# Computed Effects of Point Mutations in an Antibody Fv Bound to a Veg Family Protein

## Sequences and starting interface

The target is a Veg family protein from Lactobacillaceae, possibly one domain of a longer chain. The binder is an antibody Fv, a heavy-chain variable domain paired with a light-chain variable domain.

Target sequence: MMLTIDSIKELLKEHVGDRLKIIAQAGRKRKIEHFGVLKEVYPAVFIVDLDKESDSFERISYSYRDVLTKDIELIFSE

Starting Fv, heavy-chain then light-chain: VH: QVQLVQSGSELKKPGASVKVSCKASGYTFTDYAMNWVRQAPGQGLEWMGWIHTYTGAPTYAQGFTGRFVFSLDTSVSTAYLQISSLKAEDTAVYYCARDRTPAVPPIRSHTGMDVWGQGTTVTVSS VL: DIQMTQSPSTLSASVGDRVTITCRASQSISKWLAWYQQKPGKAPKLLIYKASNLASGVPSRFSGSGSGTEFTLTISSLQPDDFATYYCQQYFNGPFTFGQGTKLEIK

Modelled complex:
């Protein structure tokens, strides 16, 4: 599929409220895995509640450009 | 209108090969992964695997990693299933079915199969 | 592999009945479950995705529920067009396995 901001947004809208794994580049051949819930899809960014210790979370925004450049991978189904 | 049209039924002898085609129309072929599903006579549905229609990368369920090959011809929006060294137990209806959600790397998302081909009956008998 | 077990294998019912078909996963699949309808000689048709979402064009008498390991498909008032075989499928982890099917027959 052509990877565009519109295709990313359309797909993510179907997953609002769903759990996901985010694989982020940490530089120097390293990847970091985050787990959380996709909360909102906005015109320029999307919002994830990342799991923290116990039942707490950290609310983080990501740009669709991070997905376009493949700086992050989003996994709803393995 | 989105549709998948499969090639016609095949009657084969053990040891032969068959190539089933699945031609897509009404949508951008390379945007959606293609699945293959088998149904033996009187039996349930069995997921065989899928192929990424943009990259051409196949994934096979265990049990389908040998004699079964998924391939594409994107110039004619067609997916293929080839079965070599046919056995009587390969007698089945074979379906192609498109993922409902677009295949947008680096996003992994599967939400079922929304468009199915009509099925191709492959009969293997001696 | 995640195994999907449907019950009952066969269900007899009359037009107008409320029917429930269950699907159980061998491990948690969250909400990553689809339901399909298949009539003899025809390809399966997607009814429900993500456990509870109606696919396009599916009548509102169909509903799905559940998460984790236990899922149900409910038809609130059975119509003549609903006599078919129903399959669940998990798509949490590959291989994306189907249940063995539930045949819904006219009483």

Residues are numbered sequentially along each chain shown, not by an antibody scheme. Every structure and every change in binding reported here comes from a computational model; none has been observed in an experiment.

The site combines helical residues of the target (S7, I8, L11, E14, H15, V67), strand residues (D18, E73, L74, I75) and loop residues (M1, L3, K70, F76, S77, E78). It is greasy in the middle, around I8, L11, V67, L74 and F76, and more polar at its edges, where E14, H15, D18 and E78 lie.

In the starting model, the third heavy-chain loop, CDR-H3, covers most of this surface. Heavy-chain I107 sits in the greasy centre, while heavy-chain P106 and R108 form backbone hydrogen bonds with the target's L74 and F76. Heavy-chain R100 makes a salt bridge with the target's E14. On the light-chain, W32 packs on H15, D18 and F76 of the target, K50 pairs with D18, and the backbone of Y91 and F92 bonds to S77 and E78.

Each candidate below is compared with the incumbent, the best design at that point. Its mutations are carried forward only if the model ranks it higher.

## Heavy-chain CDR-H3: the arm beside H15 and M1

Candidate heavy-chain S109->Y: predicted affinity loss, and a large one. The starting design remains the incumbent. S109 lies in CDR-H3, where its side chain hydrogen-bonds to the target's H15 and rests against it. With tyrosine, the model settles on no reliable binding arrangement, so there are no new contacts to compare. A likely reason is size: tyrosine is far bulkier than serine and may not fit in the space beside H15.

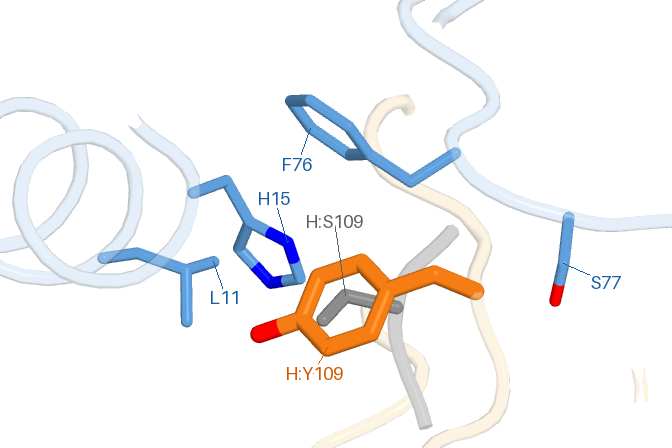
Close-up of heavy-chain S109->Y with target residues L11, H15, F76 and S77; the old side chain is gray, the new one orange and the target's residues blue. These views use one predicted model apiece and draw its polar contacts as dashes; the discussion ignores those that don't recur across predictions.

Heavy-chain T111->A on the target: a probable impairment, by the model's estimate, though less severe than that of S109->Y. The incumbent stays. T111 sits near the end of CDR-H3 and makes only glancing contact with the target's H15. The alanine version again yields no trustworthy pose. Alanine lacks threonine's hydroxyl and is smaller, which may matter here, but so slight a contact does not by itself explain the loss.

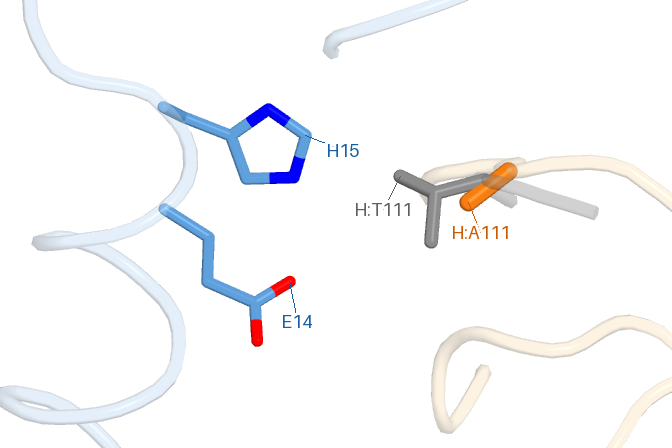
Close-up of heavy-chain T111->A with target residues E14 and H15.

The heavy-chain P102->W variant of the binder loses affinity in the prediction, by a wide margin, and is not carried forward. P102 is in the early part of CDR-H3, where its compact ring packs on the target's M1. Once tryptophan takes its place, the modelled complex has no dependable geometry. The large aromatic side chain is probably too big for this position, even though M1 is a nonpolar neighbour.

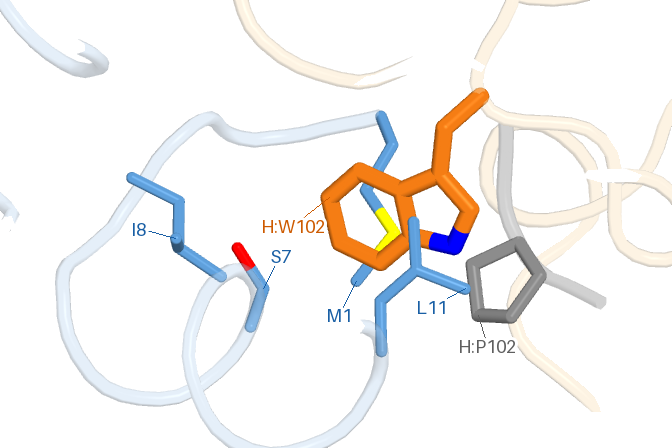
Close-up of heavy-chain P102->W, with the variant laid onto the earlier design's pose, and target residues M1, S7, I8 and L11.

According to the prediction, the heavy-chain H110->S variant binds the target far worse than the incumbent, which is kept. H110 follows S109 in CDR-H3 and only skims the target's S77. No convincing placement emerges for the serine variant. Serine is smaller and lacks histidine's aromatic ring, but the incumbent's faint contact with S77 does not account for a loss of this size.

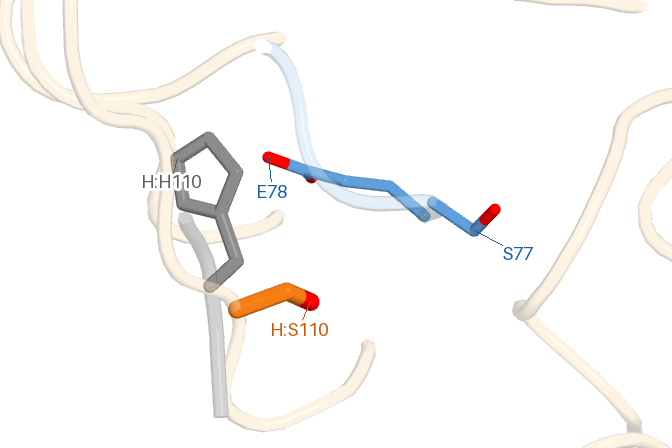
Close-up of heavy-chain H110->S with target residues S77 and E78.

## Light-chain CDR-L3 and heavy-chain CDR-H1: the edges at E78 and M1

Candidate light-chain N93->D: predicted affinity loss, again large, leaving the incumbent unchanged. N93 is in CDR-L3, at the margin of the interface, and lightly touches the target's E78. The aspartate variant has no pose the model can stand behind. Charge offers a plausible reason: aspartate puts a negative group next to the negative E78, where neutral asparagine brings no such repulsion.

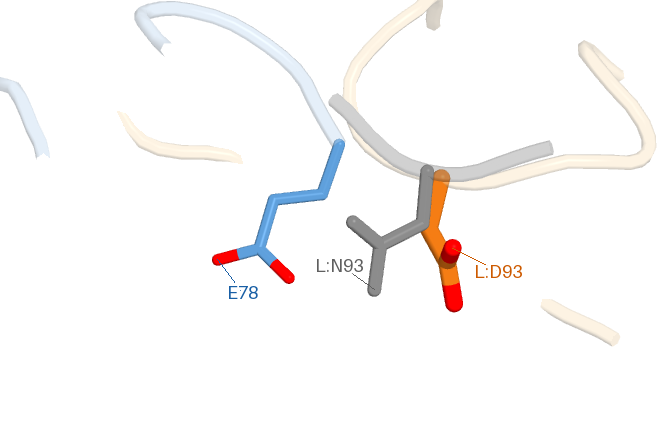
Close-up of light-chain N93->D, with the variant laid onto the earlier design's pose, and target residue E78.

Heavy-chain D31->L on the target: a probable wash in the model, so the mutation is not kept. D31 belongs to CDR-H1 and packs on the target's M1. Leucine packs there too, and heavy-chain Y54 joins it on M1. In exchange, heavy-chain P102 loses its packing on M1, and heavy-chain P106 loses its packing on the target's E73. These swaps may roughly cancel, which would fit the level result.

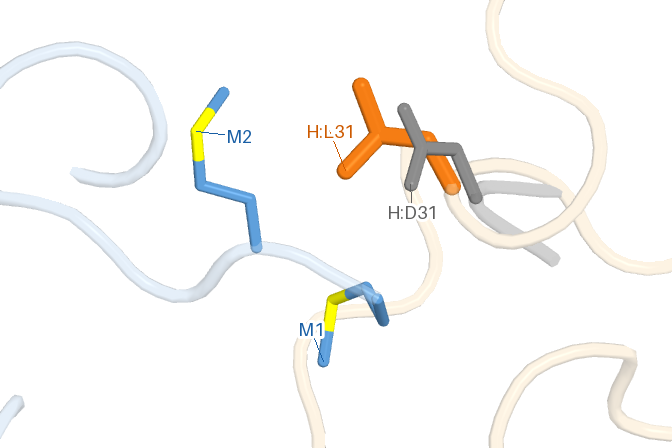
Close-up of heavy-chain D31->L with target residues M1 and M2.

## Heavy-chain CDR-H3: the greasy centre

The variant of the binder that pairs heavy-chain V104->I with light-chain N93->S gains affinity in the prediction and becomes the incumbent. V104, in the middle of CDR-H3, packs on the target's M1 and L11; isoleucine keeps both contacts and adds S7. In CDR-L3, serine grazes E78 much as asparagine did. Elsewhere, the backbone of heavy-chain H110 picks up a hydrogen bond to S77, while heavy-chain P106 no longer packs on E73. Isoleucine's slightly larger nonpolar side chain may help cover this patch, but the two mutations came together and the gain cannot be assigned to either.

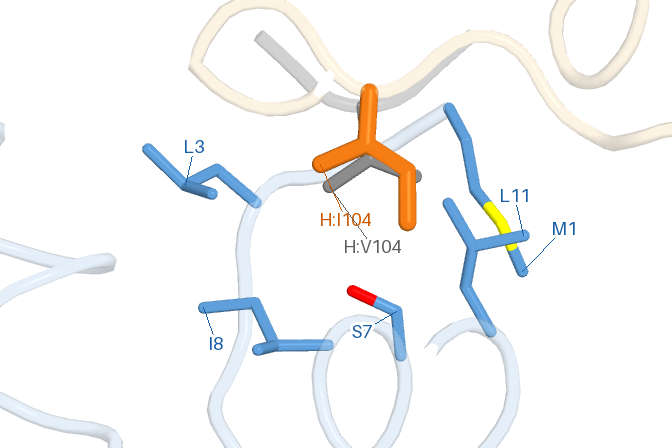
Close-up of heavy-chain V104->I with target residues M1, L3, S7, I8 and L11.

According to the prediction, the heavy-chain P106->G variant binds the target better than the incumbent and replaces it. P106 is next to I107 in CDR-H3. Its side chain packs on L3, V67 and K70 of the target, and its backbone hydrogen-bonds with L74. Glycine gives up all of that side-chain packing but keeps the backbone bonding. Two heavy-chain neighbours make new contacts, T101 on L11 and P105 on L3. Removing the bulk of proline may let these neighbours sit closer, which would offset the lost packing.

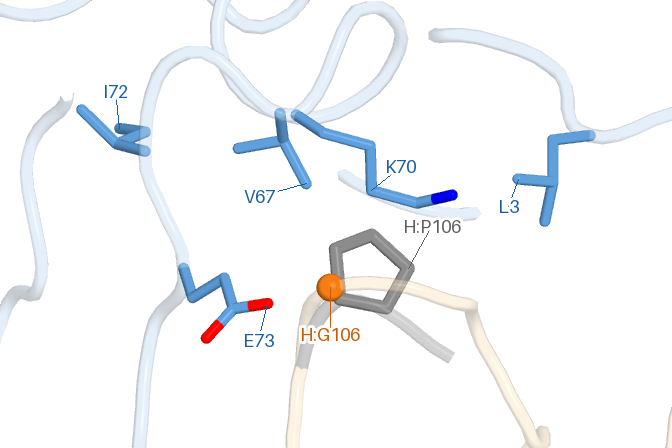
Close-up of heavy-chain P106->G with target residues L3, V67, K70, I72 and E73.

## Light-chain CDR-L3 and its neighbour: the edge at S77, E78 and E14

Candidate light-chain Y91->L: predicted affinity gain, and a new incumbent. Y91 is in CDR-L3, and in the incumbent's model it merely brushes the target's S77. With leucine, the backbone at this position hydrogen-bonds to S77, a contact also seen in the starting design. Around it, heavy-chain S109 now packs on F76 and light-chain W32 on S77. Leucine is smaller than tyrosine and has no hydroxyl, so it may leave more room for these neighbours to close in.

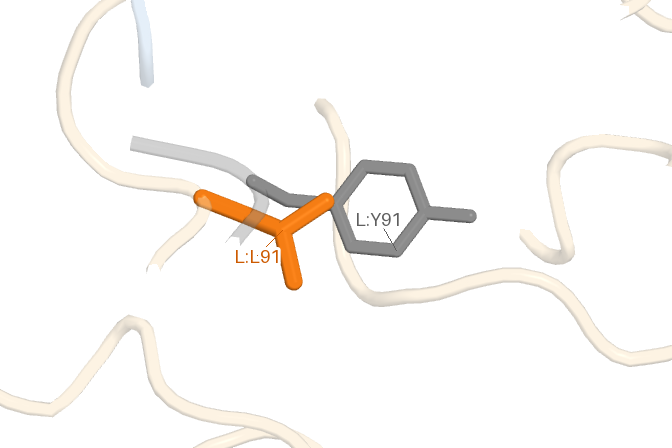
Close-up of light-chain Y91->L; no target residue is close enough to be drawn.

Light-chain F92->L on the target: a probable improvement, according to the model, and the mutation is carried forward. F92 is the next residue in CDR-L3, joined to the target's E78 by backbone hydrogen bonding. That bonding survives the change to leucine. The only other listed difference is a loss: light-chain K50 no longer hydrogen-bonds to the backbone of E14. The contacts therefore do not explain the predicted gain. They show only that the aromatic ring is not needed to hold the backbone at E78.

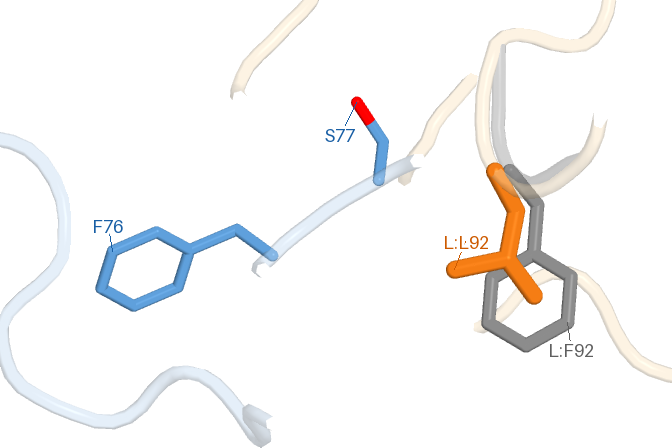
Close-up of light-chain F92->L with target residues F76 and S77.

The light-chain Y49->W variant of the binder keeps its affinity in the prediction, without improving on the incumbent, so tyrosine stays. Y49 is a framework residue just before K50 and barely reaches the target's E14. Tryptophan, which is larger, packs on E14, and light-chain K50 regains its hydrogen bond to the E14 backbone. Neither addition raises the predicted affinity, perhaps because an aromatic ring gains little from a charged neighbour at the rim.

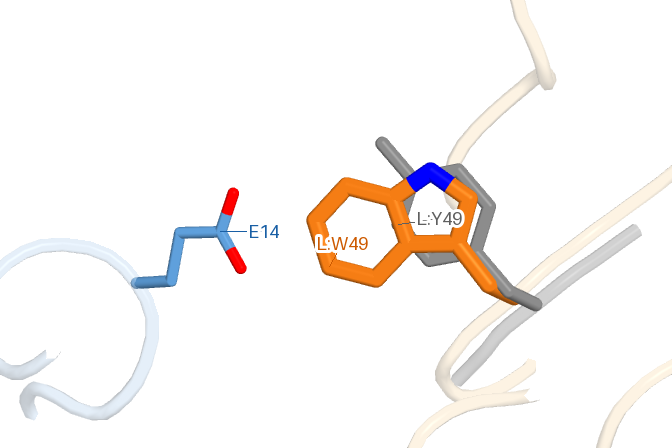
Close-up of light-chain Y49->W with target residue E14.

## Both chains along the target's final strand

According to the prediction, the heavy-chain R108->V variant binds the target no differently from the incumbent, which is retained. R108 is in CDR-H3, alongside the target's final strand. Its backbone hydrogen-bonds with L74, F76 and S77, and its side chain packs on I75 and E78. Valine preserves every one of these contacts. The likely reading is that the backbone matters most here and that arginine's positive charge adds little.

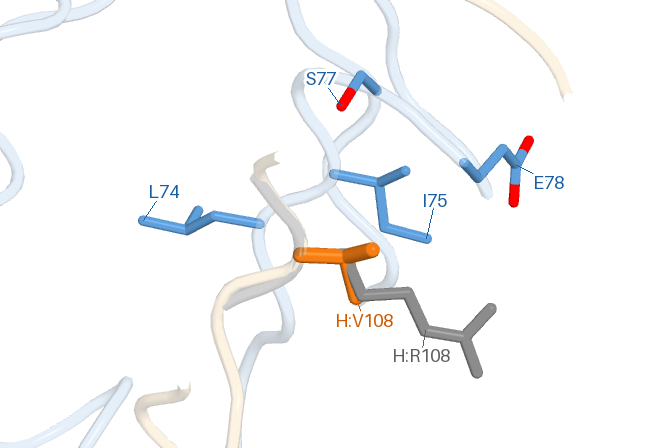
Close-up of heavy-chain R108->V with target residues L74, I75, S77 and E78.

Candidate light-chain F96->R: predicted affinity parity, with no change of incumbent. F96 lies towards the end of CDR-L3 and packs on the target's E78. Arginine's side chain instead hydrogen-bonds to the backbone of E78. Heavy-chain H110 also comes to pack on E78, and light-chain K50 recovers its hydrogen bond to the backbone of E14. The polar contacts may simply compensate for the lost aromatic packing.

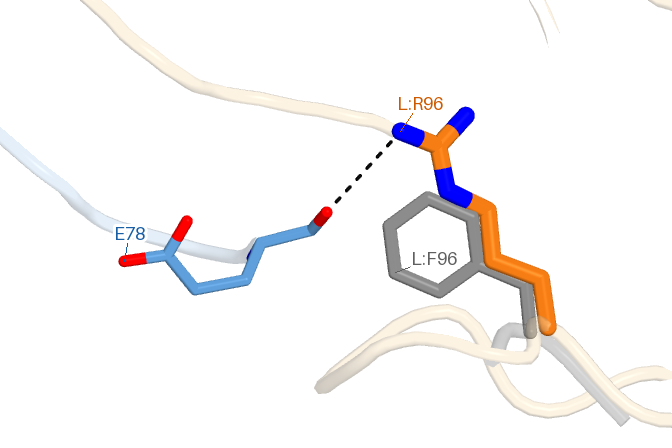
Close-up of light-chain F96->R with target residue E78.

Heavy-chain R108->I on the target: another probable wash at this position, as modelled, and arginine remains. Isoleucine keeps the backbone hydrogen bonds with L74, F76 and S77 and still packs on I75, but it loses the contact with E78. As with valine, the preserved backbone bonding probably explains why so little changes.

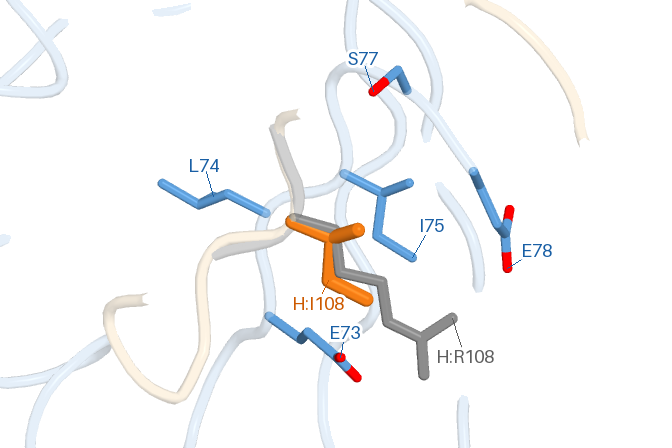
Close-up of heavy-chain R108->I with target residues E73, L74, I75, S77 and E78.

## Heavy-chain CDR-H3 centre and CDR-H2

The variant of the binder that combines heavy-chain I107->L with light-chain G94->S loses affinity in the prediction, and neither mutation is kept. I107 is the central greasy residue of CDR-H3, packing on I8, L11, V67, L74 and F76 of the target. Leucine holds L11, L74 and F76 and reaches L12, but gives up I8 and V67. In CDR-L3, residue 94 grazes E78 both before and after. Leucine's different shape may suit the pocket less well, though the pairing leaves open how much each mutation contributes.

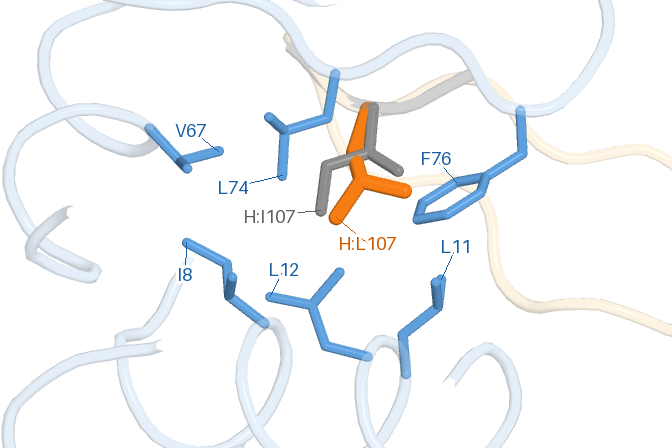
Close-up of heavy-chain I107->L with target residues I8, L11, L12, V67, L74 and F76.

According to the prediction, the heavy-chain A57->E variant binds the target about as well as the incumbent, which stays in place. A57 is in CDR-H2 and has no lasting contact with the target; glutamate has none either. A side chain this detached from the interface probably has little influence, even when it adds a charge.

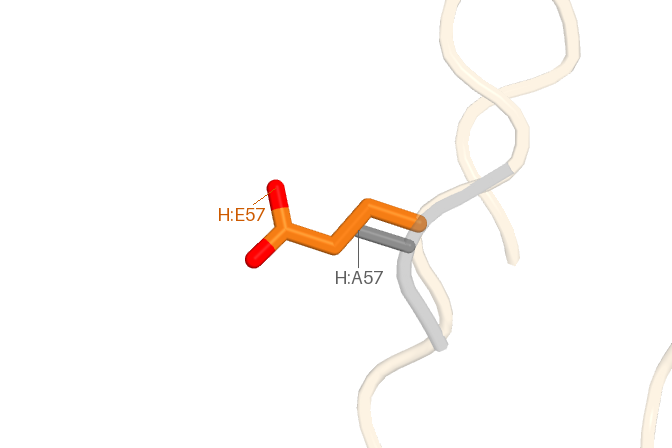
Close-up of heavy-chain A57->E; no target residue is close enough to be drawn.

## The final design

The best design overall carries heavy-chain V104->I and P106->G with light-chain N93->S, Y91->L and F92->L. It is predicted to bind far better than the starting Fv, and the model is confident in its interface. Whether it binds in reality is unknown.

Final Fv, heavy-chain then light-chain: VH: QVQLVQSGSELKKPGASVKVSCKASGYTFTDYAMNWVRQAPGQGLEWMGWIHTYTGAPTYAQGFTGRFVFSLDTSVSTAYLQISSLKAEDTAVYYCARDRTPAIPGIRSHTGMDVWGQGTTVTVSS VL: DIQMTQSPSTLSASVGDRVTITCRASQSISKWLAWYQQKPGKAPKLLIYKASNLASGVPSRFSGSGSGTEFTLTISSLQPDDFATYYCQQLLSGPFTFGQGTKLEIK

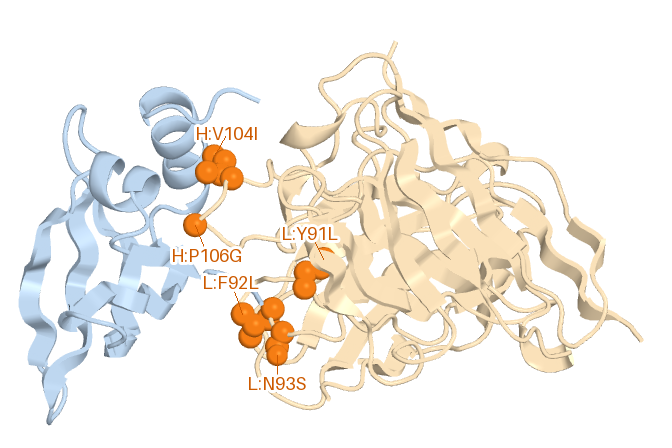
The whole final complex, with the target pale blue, the binder pale orange and the side chains that differ from the start shown as orange spheres.

## What this target wants from a binder

The predictions favor a heavy-chain CDR-H3 that fills the target's greasy centre while its backbone bonds along L74, F76 and S77. Position 107 calls for a nonpolar side chain; isoleucine is the safer choice, since leucine fares worse, though only in a paired test. Position 104 also suits a nonpolar residue, and isoleucine looks promising there, with the same reservation. Glycine is favored at 106, while 108 accepts arginine, valine or isoleucine.

Beside H15, the predictions favor keeping serine at heavy-chain 109 and threonine at 111. Histidine at 110 is also worth keeping, although its contacts do not show why. Large aromatic residues are best avoided at 102 and 109.

On the light-chain, leucine is favored at 91 and 92, provided the backbone bonds to S77 and E78 are preserved. An acidic residue at 93, facing E78, is best avoided; serine is acceptable in combination, but its own effect is unknown. W32, K50 with its salt bridge to D18, and heavy-chain R100 with its salt bridge to E14 persist in the final model. None was varied, so their importance is inferred from contacts alone.

The substitutions tried at heavy-chain 31 and 57 and at light-chain 49 and 96 leave predicted affinity about level. Extra contacts at the rim, on this evidence, do not guarantee a stronger predicted binder.